# Fitting a Nanobody to a CAP-Gly Surface

A surface that mixes opposite charges with exposed hydrophobic groups is a difficult partner: a side chain that attracts one residue may repel its neighbour, and any polar group that becomes buried needs a substitute for water. This is the problem facing a nanobody (VHH) directed at a CAP-Gly domain-containing protein from Protostomia. All structures and outcomes here are computed predictions, with no binding measurements behind them.

Target sequence: MSGQGSKAGTLKYRGTTEFAPGDWCGVELDEPVGKNDGSVEGVRYFKCEPKFGLFAPAHKLSKSPSSRRPSTMSDPPAAWICP

Starting nanobody: QVQLQESGGGLVQAGGSLRLSCAASGSPVSRYTNGWYRQAPGKQRELVAVISGTNTKYADSVKGRFTISRDNAKNTVYLQMDSLRPEDTAVYYCNADSQTDDGPEYWGQGTQVTVSS

This is the structural model for those sequences.
């Protein structure tokens, strides 16, 4: 794990963006501690309520170890942690 | 650097209206997620309203009474506050938050709103 439970949420976008080079992930956070609504400067990548969207370089995302899901059990979807 | 200056606060009777203004300099407000927060004595600061693009969100306690907007030509964010109640009494802060994870967040100095019963 990245060691930090900084910001948890659901991955909604993976790919390139118009605001910066590189491979990015867009996450809809569980709490309104993000930066956007799934769009940046008019370009839509996914949709969420304002302050729930966050973009981070893809290499910084990790699955939450506390969300471990055994394949044989009915656990909720894995949470993703952004730095 | 973005600088934010709130204005429009003051004393108003319950049921009245105020319009807060947040004048920005240093960068266009349209590049940010803009918000209004408030803090009453002894309480934690709370989000009141936020605008990202044309998309808005309000705290439940102010829905239907408050409206956030912005005027990009004047580089100013507004909070129209109608049907004011004594519990709306607080220092109101405007905020400009970068829309990406690695960008900065800016705050104004605050403006006092006092709603008398």
């Amino acid at each position: 794990m990245s060691g930090q439970g900084s910001k948890a949420g659901t991955l909604k976008y993976r790919g390139t963006t118009e605001f910066a080079p590189g491979d990015w992930c867009g996450v809809e956070l569980d709490e309104p501690v993000g930066k956007n609504d799934g769009s940046v400067e008019g370009v839509r990548y996914f949709k969420c309520e304002p302050k729930f969207g966050l973009f981070a370089p893809a290499h910084k995302l990790s699955k939450s170890p506390s969300s471990r899901r055994p394949s044989t059990m009915s656990d909720p979807p894995a949470a993703w942690i952004c730095p | 650097q973005v600088q934010l200056q709130e204005s429009g606060g003051g004393l108003v009777q319950a049921g009245g209206s105020l319009r807060l203004s947040c004048a920005a300099s240093g960068s266009p407000v349209s590049r940010y997620t803009n918000g209004w927060y408030r803090q009453a004595p002894g309480k934690q600061r709370e989000l009141v309203a936020v605008i990202s693009g044309t998309n808005t969100k309000y705290a439940d306690s102010v829905k239907g009474r408050f409206t956030i907007s912005r005027d990009n030509a004047k580089n100013t964010v507004y909070l129209q506050m109608d049907s004011l109640r004594p519990e709306d009494t607080a220092v109101y802060y405007c905020n400009a938050d970068s829309q990406t994870d690695d960008g900065p967040e800016y705050w104004g100095q605050g403006t006092q709103v006092t709603v008398s019963s």

Numbering runs sequentially along each chain, without an antibody scheme. At the start, the binder's CDR1 loop reaches the backbone of target Lys35 through Thr33. CDR2 lies against target Asp37 and Pro50 to Phe52, while CDR3 meets target Phe19, Lys35, Asn36, Val40, Glu41 and Lys51. Every substitution is made in the binder and judged against the working design, the best one so far.

## CDR2 and the target's Asp37 loop

Trial 1. What happens with S52T in CDR2 and Q99R in CDR3?

Result: Predicted affinity is lower, and both are dropped. Binder Ser52 originally rests against target Asp37, while Gln99 hydrogen-bonds to target Asn36 and the Glu41 backbone. The variant cannot be placed reliably, so neither substitution can be singled out.

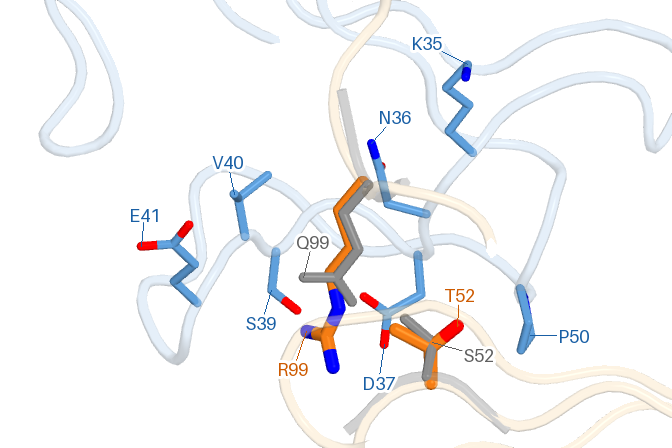
S52T and Q99R near target Asn36, Asp37 and Glu41, with old side chains gray, new ones orange and target residues blue. Dashes in these pictures mark polar contacts in a single prediction; the description keeps to bonds found in a majority of the models.

Trial 2. How does T54D in CDR2 fare?

Result: Predicted binding is much stronger, and Asp54 joins the working design. Binder Thr54 has no consistent partner, whereas Asp54 hydrogen-bonds through its backbone to target Asp37. The new residue may favor a useful loop shape, and its negative charge may suit nearby target Arg44.

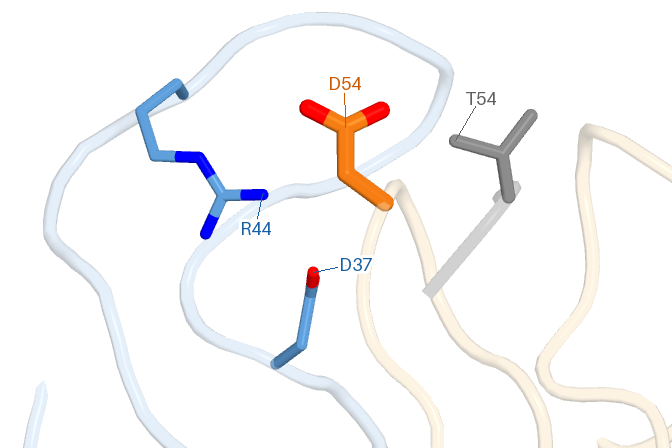
T54D beside target Asp37 and Arg44.

Trial 3. What do G53R and N55Q do together in CDR2?

Result: The pair scores far below the working design and is discarded. Binder Arg53 brings a positive charge near target Arg44. Gln55 retains the hydrogen bond to target Asp37, but binder Ser52 loses its bond to that residue's backbone. Repulsion and crowding are both plausible causes.

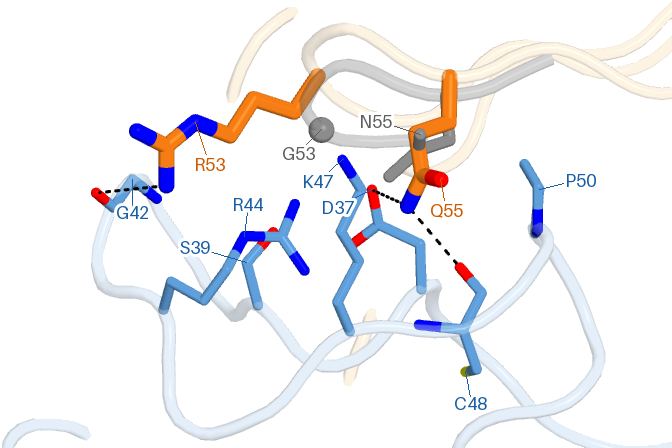
G53R and N55Q among target Asp37, Arg44, Lys47 and Pro50.

Trial 4. What follows from G53D and D54G in CDR2, with S98N in CDR3?

Result: The predicted effect is strongly negative, so none is kept. Binder Asp53 hydrogen-bonds to target Ser39 but sits near the like charge of Asp37. Gly54 loses the backbone bond that Asp54 makes, while position 98 still only grazes target Lys35. These contacts suggest that the trouble lies in CDR2.

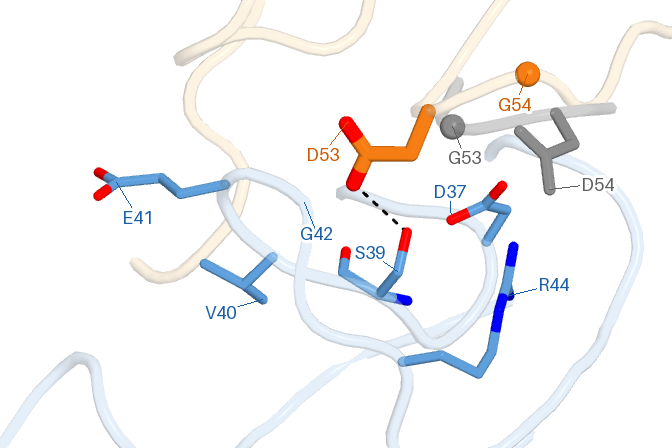
G53D and D54G near target Asp37, Ser39 and Arg44.

Trial 5. How does the design respond to V50T in CDR2?

Result: Predicted affinity is far lower, and valine stays. Binder Val50 sits against target Pro50 and Lys51; with threonine, no dependable complex emerges. The two side chains are similar in size, so the likely cost is a hydroxyl where a methyl group meets nonpolar surface.

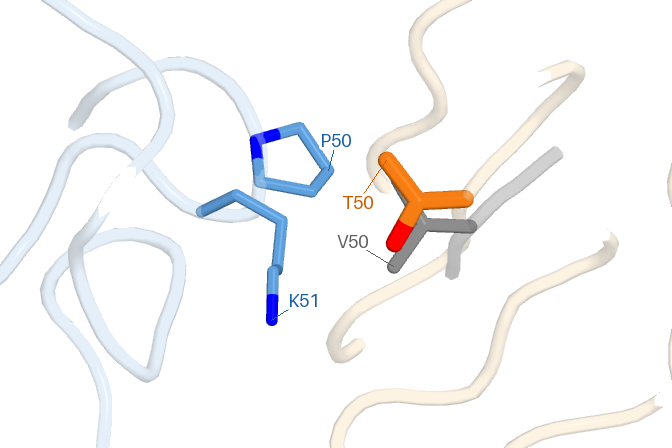
V50T next to target Pro50 and Lys51.

## CDR3 and the strand around target Leu54

Trial 6. What comes of S52A in CDR2 plus D101L and D102N in CDR3?

Result: The combination is predicted to be advantageous, and all three enter the working design. Binder Ala52 keeps serine's packing without its hydrogen bond to the target Asp37 backbone. Leu101 touches target Leu54, as aspartate does, and adds Ala56. Position 102 has no steady partner either way. A better hydrophobic match at 101 is plausible, though not isolated.

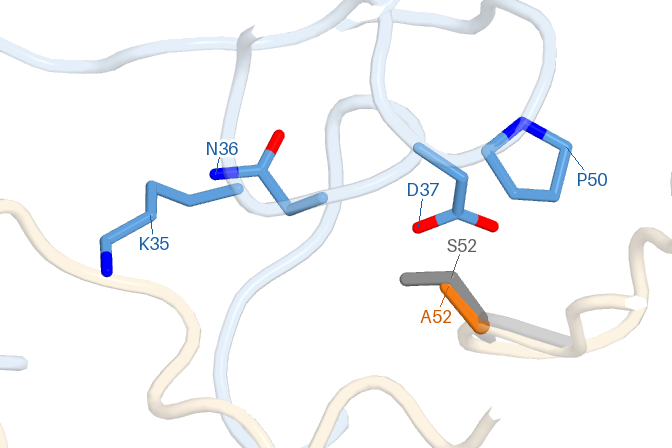
S52A against target Asn36, Asp37 and Pro50.

Trial 7. How do R31S in CDR1, K57E in CDR2 and L101W in CDR3 perform?

Result: Predicted binding is much weaker, and the set is dropped. Binder Ser31 gives up arginine's salt bridge to target Glu41, and Glu57 turns a salt bridge with target Glu49 into a meeting of like charges. Trp101 spreads across more of the target, including Trp24, Phe55 and Pro57, without rescuing the combination.

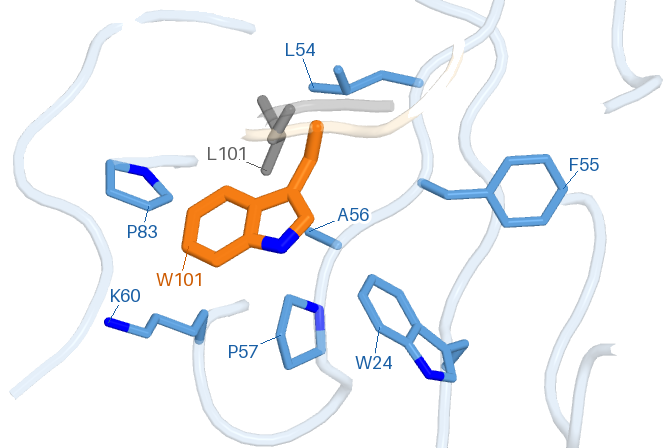
L101W with target Trp24, Leu54, Phe55, Pro57 and Lys60.

Trial 8. What is the effect of S98Y and L101Y in CDR3?

Result: They are predicted to be very damaging, and neither is retained. Binder Tyr98 gains a hydrogen bond to target Glu41. Tyr101 leaves target Leu54, forms a backbone bond with Phe55 and reaches Pro57, Lys60 and Pro83. These mostly added contacts do not readily explain the loss.

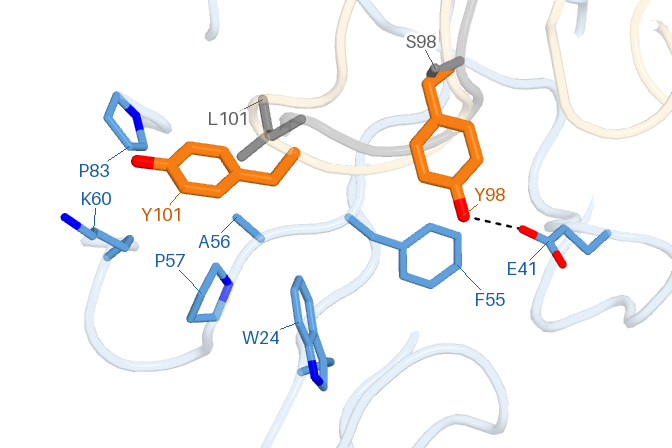
S98Y and L101Y with target Glu41, Phe55, Pro57 and Lys60.

Trial 9. Where does R31L in CDR1, with S98R and G103Y in CDR3, leave the design?

Result: The variant scores far below the working design, which stands. Binder Leu31 still touches target Glu41, while the salt bridge to it passes from Arg31 to Arg98. Tyr103 makes a backbone hydrogen bond to target Lys35. The contacts offer no clear cause, though larger residues might strain CDR3.

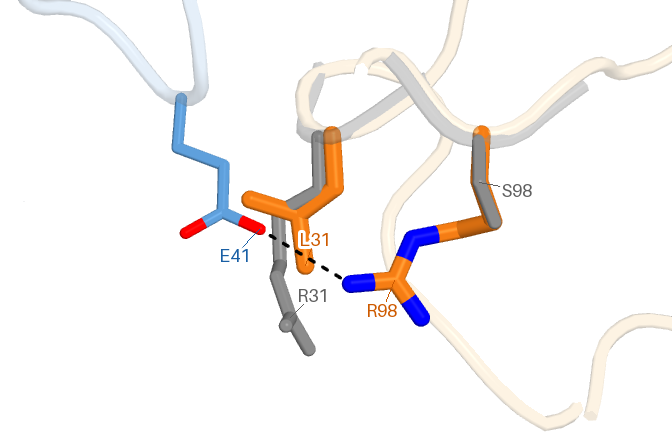
R31L and S98R around target Glu41.

Trial 10. What do N55S in CDR2 and L101F in CDR3 bring?

Result: Predicted affinity is lower, so the pair is set aside. Binder Ser55 keeps the hydrogen bond to target Asp37 and adds one to Lys47. Phe101, like tyrosine, gives up target Leu54 and extends toward Pro57, Lys60 and Pro83. This trial alone cannot separate their effects.

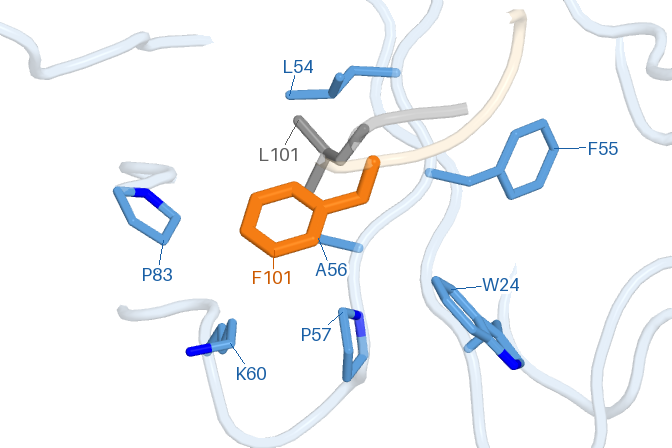
L101F with target Leu54, Phe55, Pro57 and Pro83.

## The polar loops around target Lys35 and Lys47

Trial 11. What does N55S do by itself?

Result: It is predicted to be tolerated, with essentially no change, and Asn55 stays. Binder Ser55 again bonds to target Asp37 and Lys47. Binder Asp54 gains salt bridges to target Arg44 and Lys47 but also approaches the negative Asp37, perhaps cancelling the benefit. This points to L101F as the liability in trial 10.

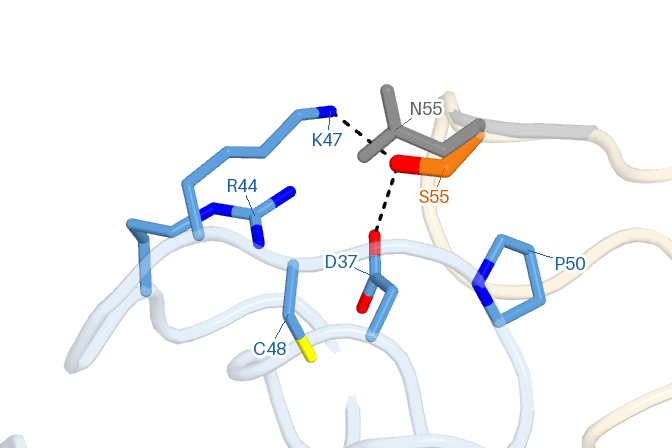
N55S near target Asp37, Arg44 and Lys47.

Trial 12. How do T33H in CDR1 and D97E in CDR3 turn out?

Result: The predicted effect is sharply negative, and both are rejected. Binder Thr33 bonds to the target Lys35 backbone, and Asp97 pairs with target Lys35 and Lys51. The variant has no trustworthy placement. Since glutamate preserves the charge, its extra length or histidine's bulk may be responsible.

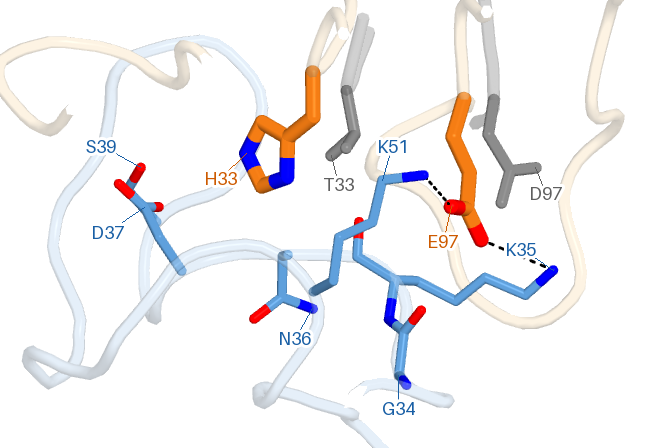
T33H and D97E beside target Lys35 and Lys51.

Trial 13. What happens when CDR2 takes G53H and N55E?

Result: Predicted binding is far weaker, and neither carries forward. Binder His53 only skims the target loop. Glu55 gains a salt bridge to target Lys47 but loses asparagine's hydrogen bond to Asp37. Setting a carboxylate against that acidic residue may be costly, as may losing glycine's flexibility.

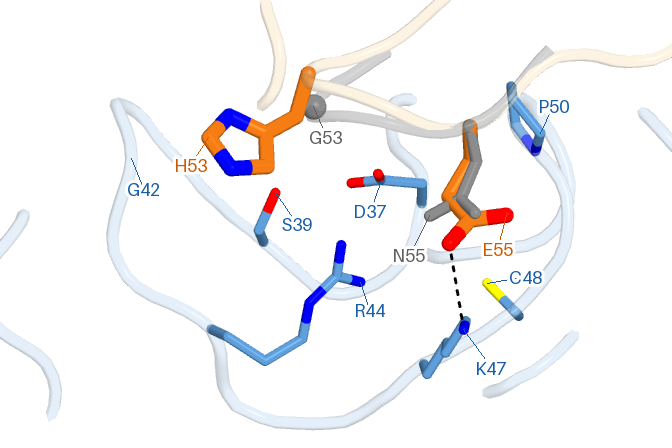
G53H and N55E with target Asp37, Ser39, Arg44 and Lys47.

## Packing surfaces across the CDRs

Trial 14. How does A52Y in CDR2 compare?

Result: It scores far below the working design, so alanine remains. Binder Ala52 nestles among target Asn36, Asp37 and Pro50, whereas the tyrosine variant finds no convincing fit. The space is probably too small for an aromatic ring.

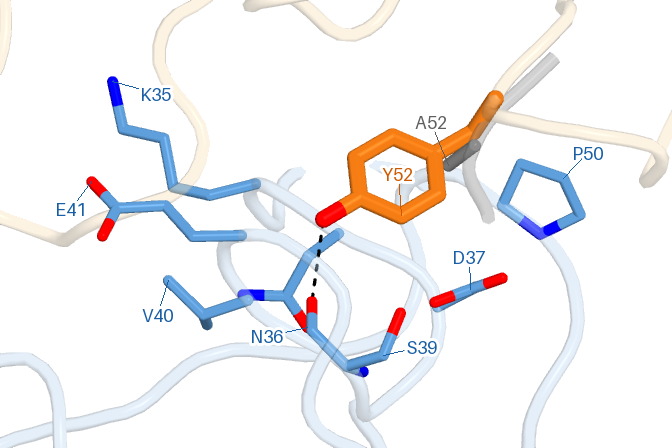
A52Y among target Asn36, Asp37 and Pro50.

Trial 15. What follows from L101V in CDR3?

Result: Predicted affinity is about the same, and leucine is kept. Binder Val101 holds the contact with target Leu54 but no longer reaches Ala56, suggesting that the Ala56 contact matters little.

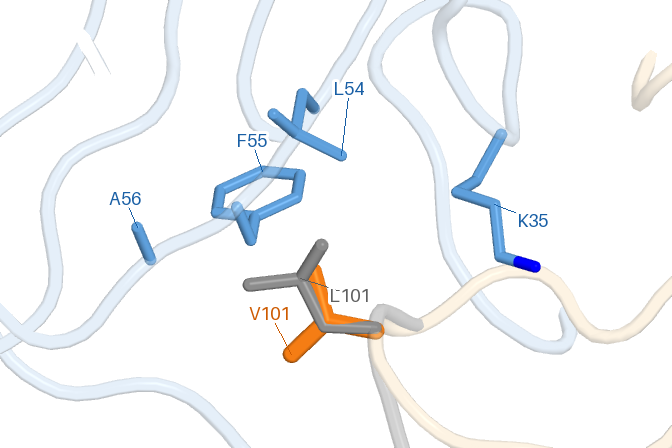
L101V beside target Leu54 and Ala56.

Trial 16. What is the effect of A52S, which restores the original CDR2 residue?

Result: The predicted effect is neutral, and Ala52 stays. Serine occupies the same space and regains its hydrogen bond to the target Asp37 backbone, perhaps just repaying the cost of burying a hydroxyl. The gain in trial 6 therefore probably comes from its CDR3 substitutions.

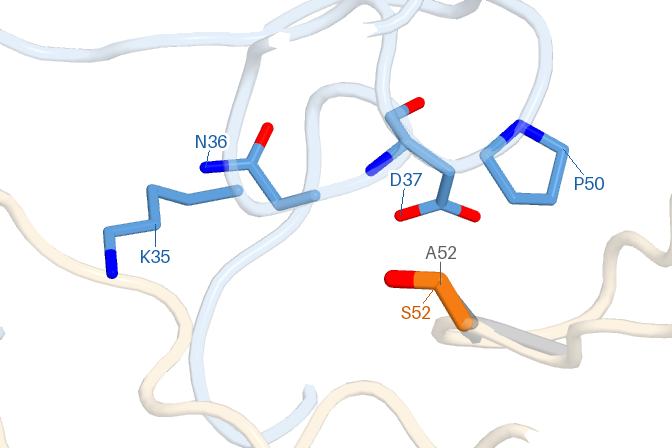
A52S with target Asn36, Asp37 and Pro50.

Trial 17. How does V50I in CDR2 fare?

Result: Predicted binding is weaker, and valine is retained. Binder Ile50 touches the same target residues, Pro50 and Lys51, and binder Thr33 now meets Lys51 too. No lost contact explains the decline, but the extra carbon may crowd a close fit.

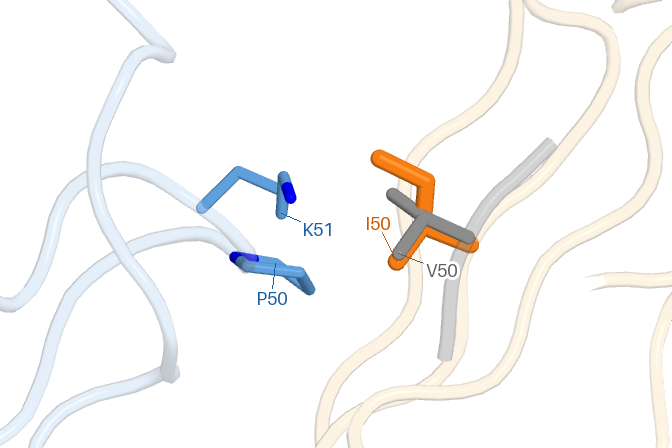
V50I against target Pro50 and Lys51.

Trial 18. What comes of D54T and N55S in CDR2 with L101D in CDR3?

Result: The set is predicted to be highly damaging and is discarded. Binder Thr54 hydrogen-bonds to target Arg44, which Asp54 only brushes in the working design. Ser55 adds its bond to target Lys47, and Asp101 keeps target Leu54 but loses Ala56. Because N55S alone is neutral, suspicion falls on removing the charge at 54, placing one beside a target leucine, or both.

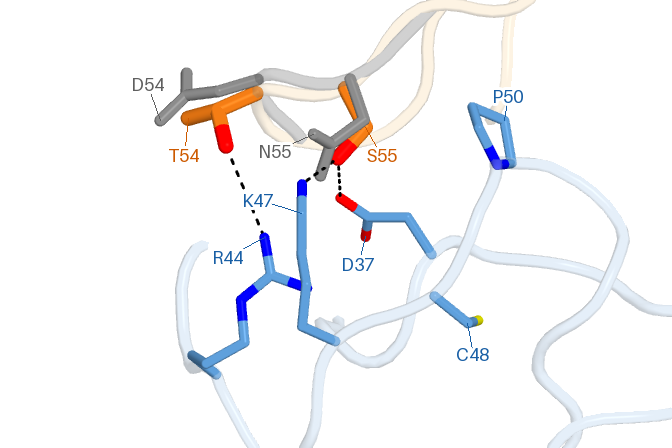
D54T and N55S near target Asp37, Arg44 and Lys47.

Trial 19. What do R31L in CDR1 and T100V in CDR3 do together?

Result: Predicted affinity is higher, and both enter the working design. Binder Leu31 rests on target Glu41 without arginine's salt bridge. Val100 keeps threonine's contact with target Phe19 and adds Val40. Elsewhere, binder Asp97 loses its salt bridge to target Lys51, and Leu101 leaves target Ala56. Exchanging a hydroxyl for a methyl plausibly suits the hydrophobic patch, though neither substitution is tested alone.

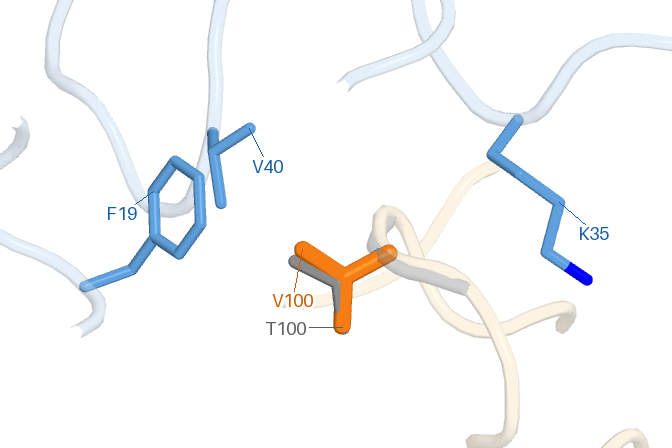
T100V with target Phe19, Lys35 and Val40.

## The whole interface

The best design overall comes from trial 19 and carries R31L, S52A, T54D, T100V, D101L and D102N. Its predicted binding is much stronger than that of the starting nanobody, and its interface is modelled with confidence.

Final nanobody: QVQLQESGGGLVQAGGSLRLSCAASGSPVSLYTNGWYRQAPGKQRELVAVIAGDNTKYADSVKGRFTISRDNAKNTVYLQMDSLRPEDTAVYYCNADSQVLNGPEYWGQGTQVTVSS

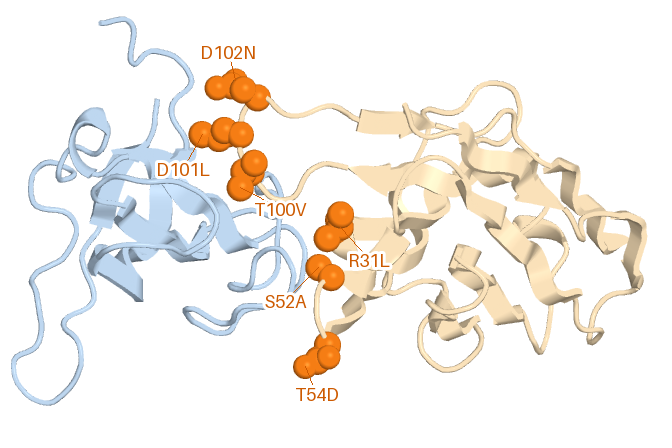
The final complex, with the target pale blue, the binder pale orange and side chains that differ from the start as orange spheres.

Against this target, the predictions favor a compact CDR2: valine at binder position 50 against target Pro50 and Lys51, alanine or serine at 52, and a small hydrogen-bond donor, asparagine or serine, at 55 for target Asp37. Aspartate at 54 gives the clearest single gain despite little direct contact. Binder Gly53 seems worth keeping, although its replacements all come with other substitutions.

The favored designs also retain their polar anchors: binder Thr33 and Asp97 for target Lys35, Gln99 for target Asn36 and the Glu41 backbone, and Lys57 for target Glu49. Beside these, the predictions lean toward modest aliphatic side chains, with valine at 100 over target Phe19 and Val40, and leucine or valine at 101 on target Leu54. A salt bridge from binder position 31 appears dispensable.

The predictions disfavor a polar or larger residue at binder position 50 and a bulky ring at 52. With less certainty, because the evidence comes from combinations, they also argue against aromatics at 101, replacing binder Ser98, and pointing like charges from positions 53 or 57 at target Asp37, Arg44 or Glu49.